# Editing a nanobody against S-adenosylmethionine decarboxylase

A histidine sits on a strand beside an alanine-rich helix in the S-adenosylmethionine decarboxylase proenzyme from Pseudomonadota. This surface, which also carries glutamates and arginines, is the site for a 113-residue nanobody. All structures and binding effects here come from computation, not measurement.

Target: MSTPPRHPHGRHLLLDLAGIVPARLTDPAQLEAALRDAARLAGATVLSAHFHHFGEGGGVTGVLLLSESHISIHTWPEHGFAAVDIFMCGGTRPERAAESIAAALEAGHARQHDMPRGKRPDGAGDGA

Starting nanobody: DVQLVESGGGLVQPGGSLRLSCAASESISNIKYLAWYRQGPGEQRELVAVITDDGITRYADSVKGRFTISRDNAKNMVYLLMSNLRPEDTAVYYCNRTALGPWGQGTQVTVSS

A model of the two together, with the target as the first chain:
């Protein structure tokens, strides 16, 4: 483990994925495997996972807990759509996780927002 | 980041064949997913084929049995062999490891008699 930064520092990637064949969005084990692979590619360490399937033909919602924060996913097979939330701190490559998940789900279209996290609203630690 | 540059497009007759190439600026041995996408006139970009680092391939229904994706890790190349081409295969073809971009210039394939 490298020296942590003086204050919290992370990136939060919000990923909208579309054009996904519904069958790729209904299996919690397959989705968990995709998120675990993504975490490894980003340099993150998996602690635990929890995935819930909403029944026959229904989507999946799930979270992968990481030493470096988390990855979450929610799928809508009826819309060929998945929303993914990748929050990772120091030393990781969260963009690699985003690329991997979009590829593993074979998404035809993807949109991403990339947000820095850790700037204190009270200004403490700025410029230190 | 790896740069991917597409080439090999051209004008071809229906029923013809063409091989597209994608040259990577770095080793692709550790890149798990590599894929071809295409965008026809007035259409949205679509996934055509994907290949994993252990050789598993998948194809869009519209190209199954006609297109073959492959990778040559020693040469840092990805290929798309297109056979029995149809006018609806006319598109700019892009190589990427994800649908997120960034996108290269692509390579134009035009299928016309």
């Amino acid at each position: 483990m490298s020296t942590p930064p003086r204050h919290p520092h992370g990136r939060h990637l919000l990923l909208d994925l579309a054009g996904i064949v519904p069958a790729r969005l209904t299996d919690p084990a397959q989705l968990e495997a995709a998120l675990r692979d993504a975490a490894r590619l980003a340099g993150a360490t998996v602690l635990s996972a929890h995935f819930h399937h909403f029944g026959e033909g229904g989507g999946v919602t799930g979270v992968l807990l990481l030493s470096e924060s988390h990855i979450s996913i929610h799928t809508w097979p009826e819309h060929g759509f998945a929303a993914v939330d990748i929050f990772m701190c120091g030393g990781t490559r969260p963009e690699r996780a985003a690329e991997s998940i979009a590829a593993a789900l074979e998404a035809g279209h993807a949109r991403q927002h990339d947000m820095p996290r850790g700037k204190r609203p009270d200004g403490a630690g700025d410029g230190a | 980041d790896v740069q991917l540059v597409e080439s090999g497009g051209g004008l071809v007759q229906p029923g013809g064949s063409l091989r597209l190439s994608c040259a990577a600026s770095e080793s692709i041995s550790n890149i798990k997913y590599l894929a071809w996408y295409r965008q026809g006139p007035g259409e949205q970009r679509e996934l055509v084929a994907v290949i994993t680092d252990d050789g598993i391939t998948r194809y869009a229904d519209s190209v199954k049995g006609r297109f073959t994706i492959s990778r040559d890790n020693a040469k840092n190349m990805v290929y798309l062999l297109m056979s029995n081409l149809r006018p609806e295969d006319t598109a700019v073809y892009y190589c990427n490891r994800t649908a997120l971009g960034p996108w290269g210039q692509g390579t134009q394939v035009t299928v016309s008699s």

Residues are numbered sequentially along each chain, not by an antibody scheme. Each variant edits the working design, the best one so far, and is compared with it.

## 1. K32M

Problem: Is K32M predicted to make this binder stickier to the target?

Solution: No, much less sticky. The binder's K32, in CDR1, has no steady contact with the target, yet with methionine the nanobody has no reliable placement. The contacts do not explain the loss, and the edit is dropped.

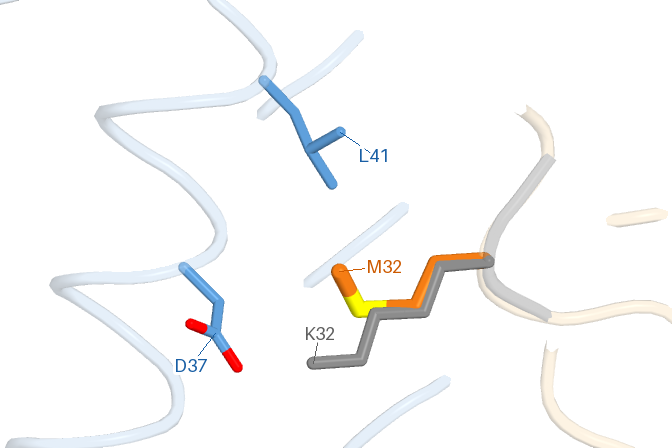
K32M laid onto the earlier pose near target D37 and L41, with the old side chain gray, the new one orange and target residues blue. Throughout, dashed lines are the polar contacts of just the one model drawn; some don't hold up in repeat predictions, and the text doesn't count them.

## 2. A99D

Problem: Consider A99D. Is it predicted to raise, lower or preserve binding?

Solution: It lowers it sharply. The binder's A99, in CDR3, rests against the target's strand histidine, H109. With aspartate, no convincing complex forms, perhaps because a charge is costly to bury there. Alanine stays.

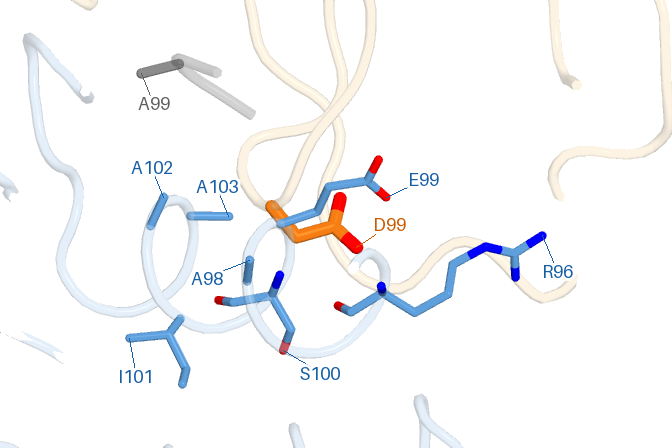
A99D laid onto the earlier pose, with target R96 and A98 through A103.

## 3. R97E

Problem: Say we engineer R97E into the binder. Is the prediction a gain, a loss or no real change in binding?

Solution: A loss. R97 in CDR3 lies near the target's R96, so reversing its charge might seem helpful, but the pose becomes uncertain. The target's E99 is also nearby and may repel a glutamate. Arginine stays.

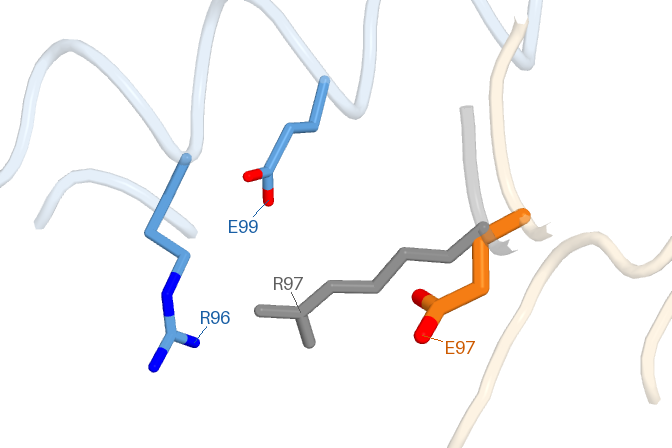
R97E with target R96 and E99.

## 4. Y33W

Problem: True or false: with Y33W, the binder is no longer predicted to bind as well as the working design.

Solution: False; it does about as well. Tyrosine and tryptophan at this CDR1 position both lie against the target's helix at A103 and A104, so the larger ring finds no new partner. The binder's T98 also loses its hydrogen bond to the backbone of target E99. The edit is not kept.

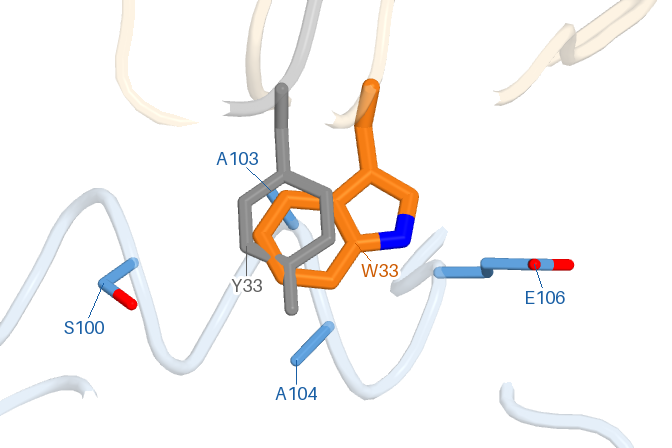
Y33W with target S100, A103, A104 and E106.

## 5. Y33H

Problem: Is Y33H bad news for predicted binding?

Solution: No, good news: it rises. Histidine keeps tyrosine's contact with target A103 but gives up A104, and the hydrogen bond from binder T98 disappears here too. A smaller ring may sit more comfortably against the helix, though the contacts alone do not explain the gain. Y33H joins the working design.

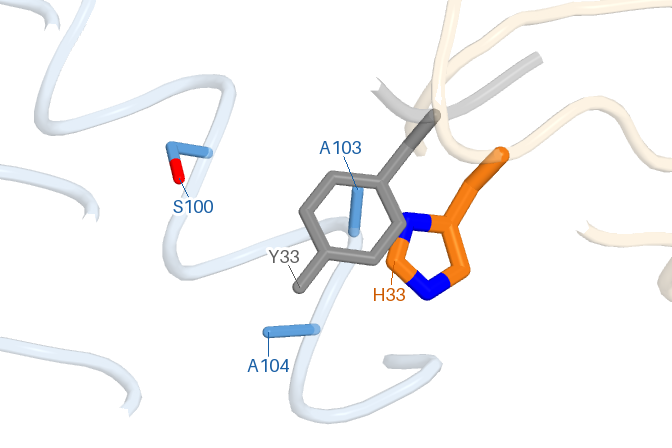
Y33H with target S100, A103 and A104.

## 6. R58E

Problem: Does R58E make the modelled binder stickier?

Solution: No, far less sticky. R58 in CDR2 touches the target's loop residue E106 and forms a salt bridge with it, despite lying near the target's positive R24. Glutamate pairs with R24 instead but still presses against E106, now acid against acid. The bridge to E106 appears to be the more valuable one, and arginine stays.

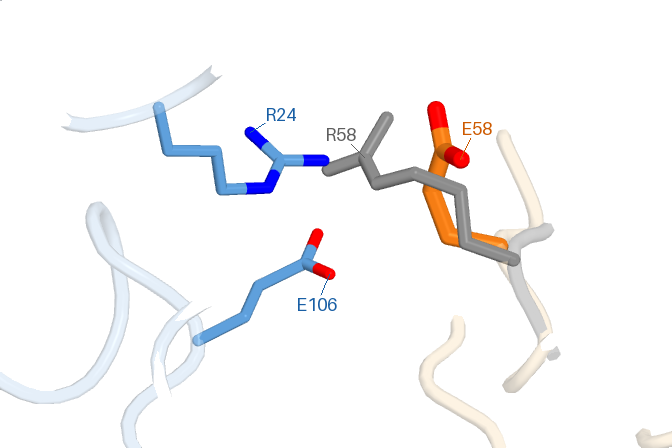
R58E with target R24 and E106.

## 7. A99R

Problem: Consider A99R. Does it raise, lower or preserve computed binding?

Solution: It lowers it greatly. Where alanine fits against target H109, arginine leaves the binder without a dependable pose. Both charges have now failed here, which suggests a snug spot that suits a small, neutral side chain. The edit is dropped.

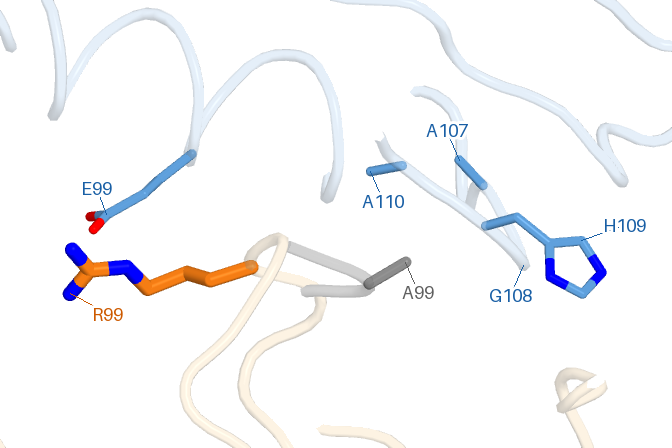
A99R laid onto the earlier pose, with target E99 and A107 through A110.

## 8. A99V

Problem: Say we put A99V into the binder. Gain, loss or no real change in predicted binding?

Solution: No real change. Valine keeps alanine's contact with target H109, consistent with a place for compact nonpolar groups. Elsewhere, binder D1 gains a salt bridge with target R96, while binder L100 loses touch with target A110. The working design keeps alanine.

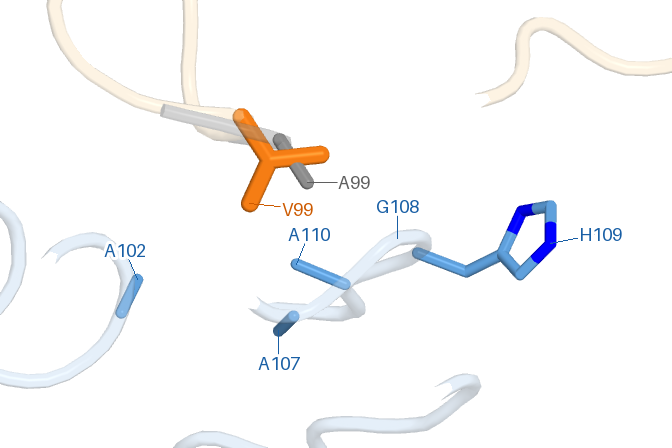
A99V with target A102 and A107 through A110.

## 9. V50N

Problem: True or false: with V50N, the binder is expected to bind less well than the working design.

Solution: True. V50 in CDR2 sits against target E106, whereas asparagine only grazes it. Although glutamate has a charged tip, its stem is hydrocarbon, and valine probably covers that better than a polar amide does. Valine stays.

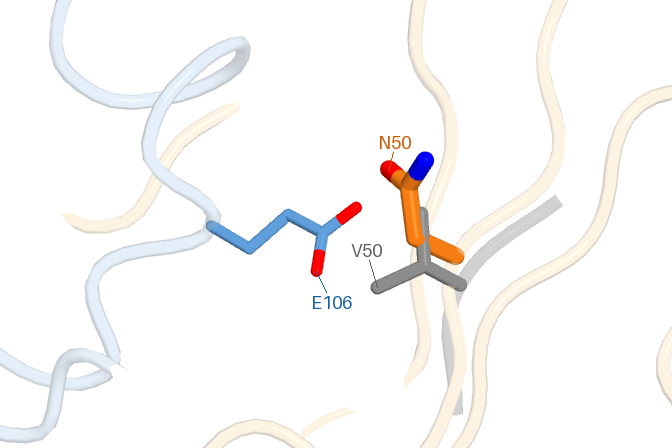
V50N with target E106.

## 10. R58G

Problem: Does R58G spell trouble for predicted binding?

Solution: Yes, binding suffers badly. Glycine removes the like-charge encounter with target R24, but also the salt bridge and packing with E106, and no trustworthy pose remains. As with R58E, the pairing with E106 seems to outweigh any repulsion from R24. Arginine is retained.

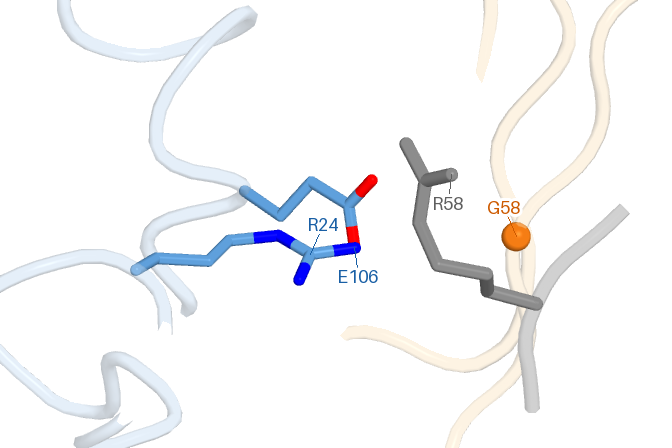
R58G with target R24 and E106.

## 11. T98S

Problem: Is the binder predicted to be stickier with T98S?

Solution: Yes, stickier. In the working design, T98 of CDR3 leans on target E99. Serine lies against target A102 and A103 instead, and the binder's R97 takes up contact with E99. Shedding a methyl group may let the loop settle better along the helix. T98S is carried forward alongside Y33H.

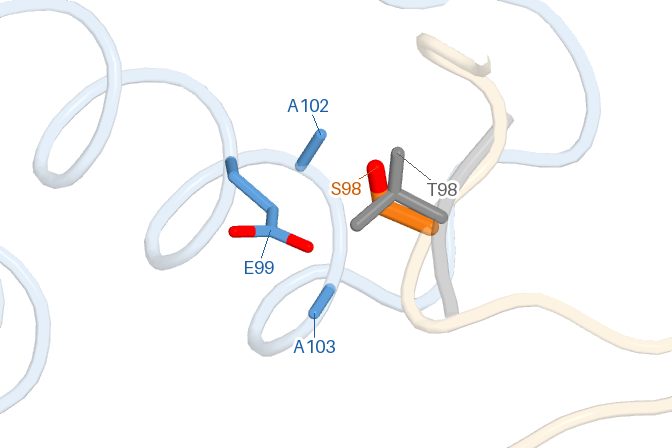
T98S with target E99, A102 and A103.

## 12. L100I

Problem: Consider L100I. Should we expect it to raise, lower or preserve binding?

Solution: It preserves it. L100 in CDR3 fills a nonpolar patch between helix and strands, made of target L15, A98, A102 and A110. Isoleucine, the same size, keeps all but A110. Meanwhile binder Q44 reaches target H109, and binder A99 reaches target G108. The exchange comes out about even, so leucine stays.

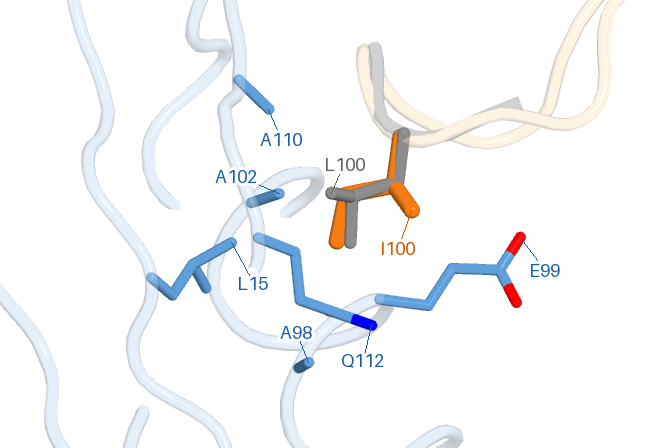
L100I with target L15, A98, E99, A102, A110 and Q112.

## 13. L100F

Problem: Say we build in L100F. Is the computed result a gain, a loss or no real change in binding?

Solution: A loss. Phenylalanine keeps leucine's partners and adds target L17, E99, R111 and Q112, but binder S98 comes away from target A102. The ring may overfill the patch and displace the loop, so touching more residues need not mean fitting better. The edit is dropped.

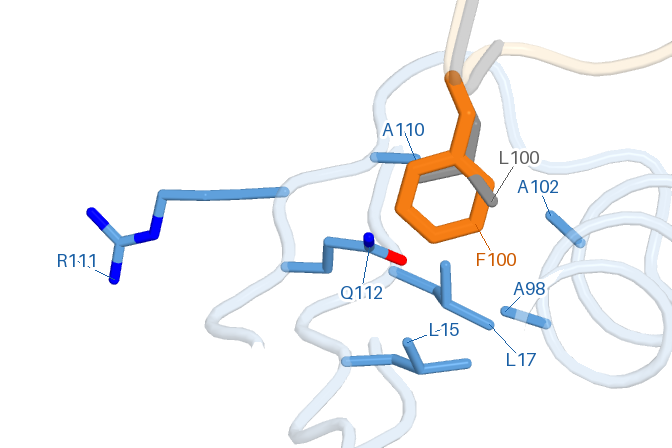
L100F with target L15, L17, A98, A102, A110, R111 and Q112.

## 14. S98A

Problem: True or false: with S98A, predicted binding falls short of the working design's.

Solution: True, and by a wide margin. The binder's S98 nestles against target A102 and A103, but with alanine the pose is no longer credible. The hydroxyl shared by serine and threonine may help shape the loop. Serine shows no hydrogen bond to the target, however, so the contacts leave this unsettled. Serine stays.

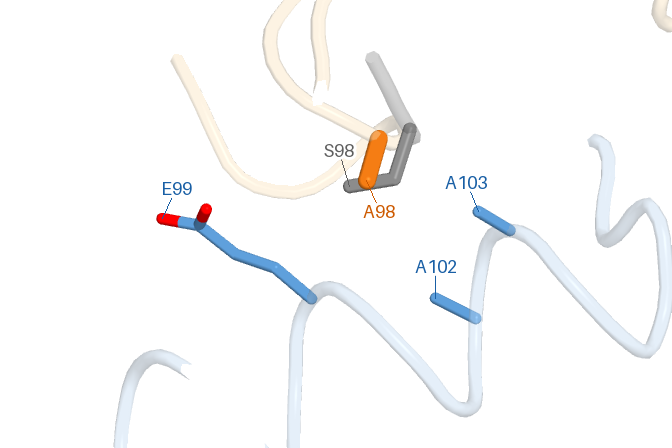
S98A with target E99, A102 and A103.

## 15. K32S

Problem: Is K32S bad news for modelled binding?

Solution: No, good news: it improves. In the current working design, binder K32 forms a salt bridge with target D37 but also lies near the positive R40. Serine has no lasting contact, while the neighbouring binder H33 trades a contact it now has with target A104 for one with E106. Since methionine also removed the charge and fared badly in the starting design, serine's small size or polarity may be what helps. K32S is kept.

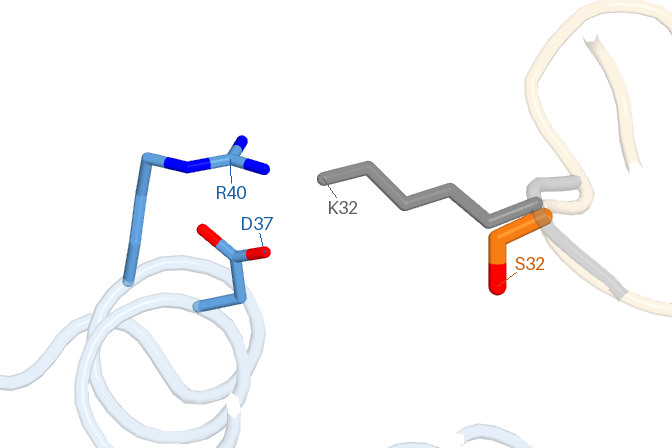
K32S with target D37 and R40.

## The resulting design

The best design overall is K32S+Y33H+T98S. It is predicted to bind far better than the starting nanobody, and its modelled interface is confident.

Final nanobody: DVQLVESGGGLVQPGGSLRLSCAASESISNISHLAWYRQGPGEQRELVAVITDDGITRYADSVKGRFTISRDNAKNMVYLLMSNLRPEDTAVYYCNRSALGPWGQGTQVTVSS

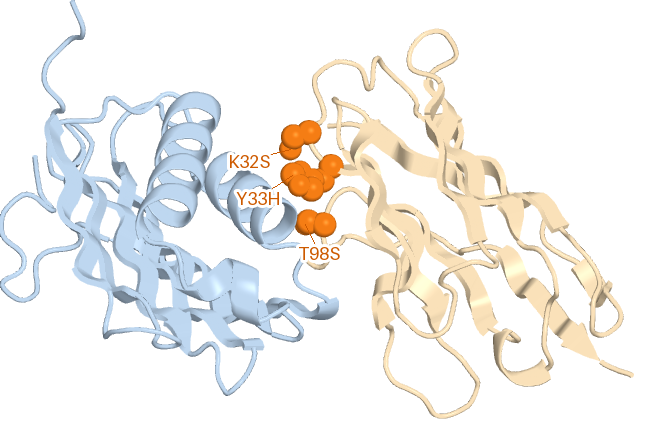
The whole final complex, with the target pale blue, the binder pale orange and the side chains that differ from the start as orange spheres.

## What this target wants from a binder

The predictions favor a closely fitting CDR3. At binder position 100, leucine or isoleucine suits the patch around target L15, A98 and A102. Position 99 needs a compact nonpolar residue, alanine or valine, against target H109, which also takes a backbone hydrogen bond from the framework's R45. Serine does best at position 98, beside target A102 and A103.

They also favor arginines facing the target's glutamates, with binder R97 bridging to E99 and binder R58 to E106. The binder's V50, L47 and H33 pack around E106 as well. In CDR1, histidine is the preferred ring at position 33, and a small, polar serine does best at 32.

In the binder, the predictions argue against a charge at 99, phenylalanine at 100, alanine at 98, asparagine at 50 and methionine at 32. They also argue against giving up R58 or R97 merely because a target arginine lies nearby.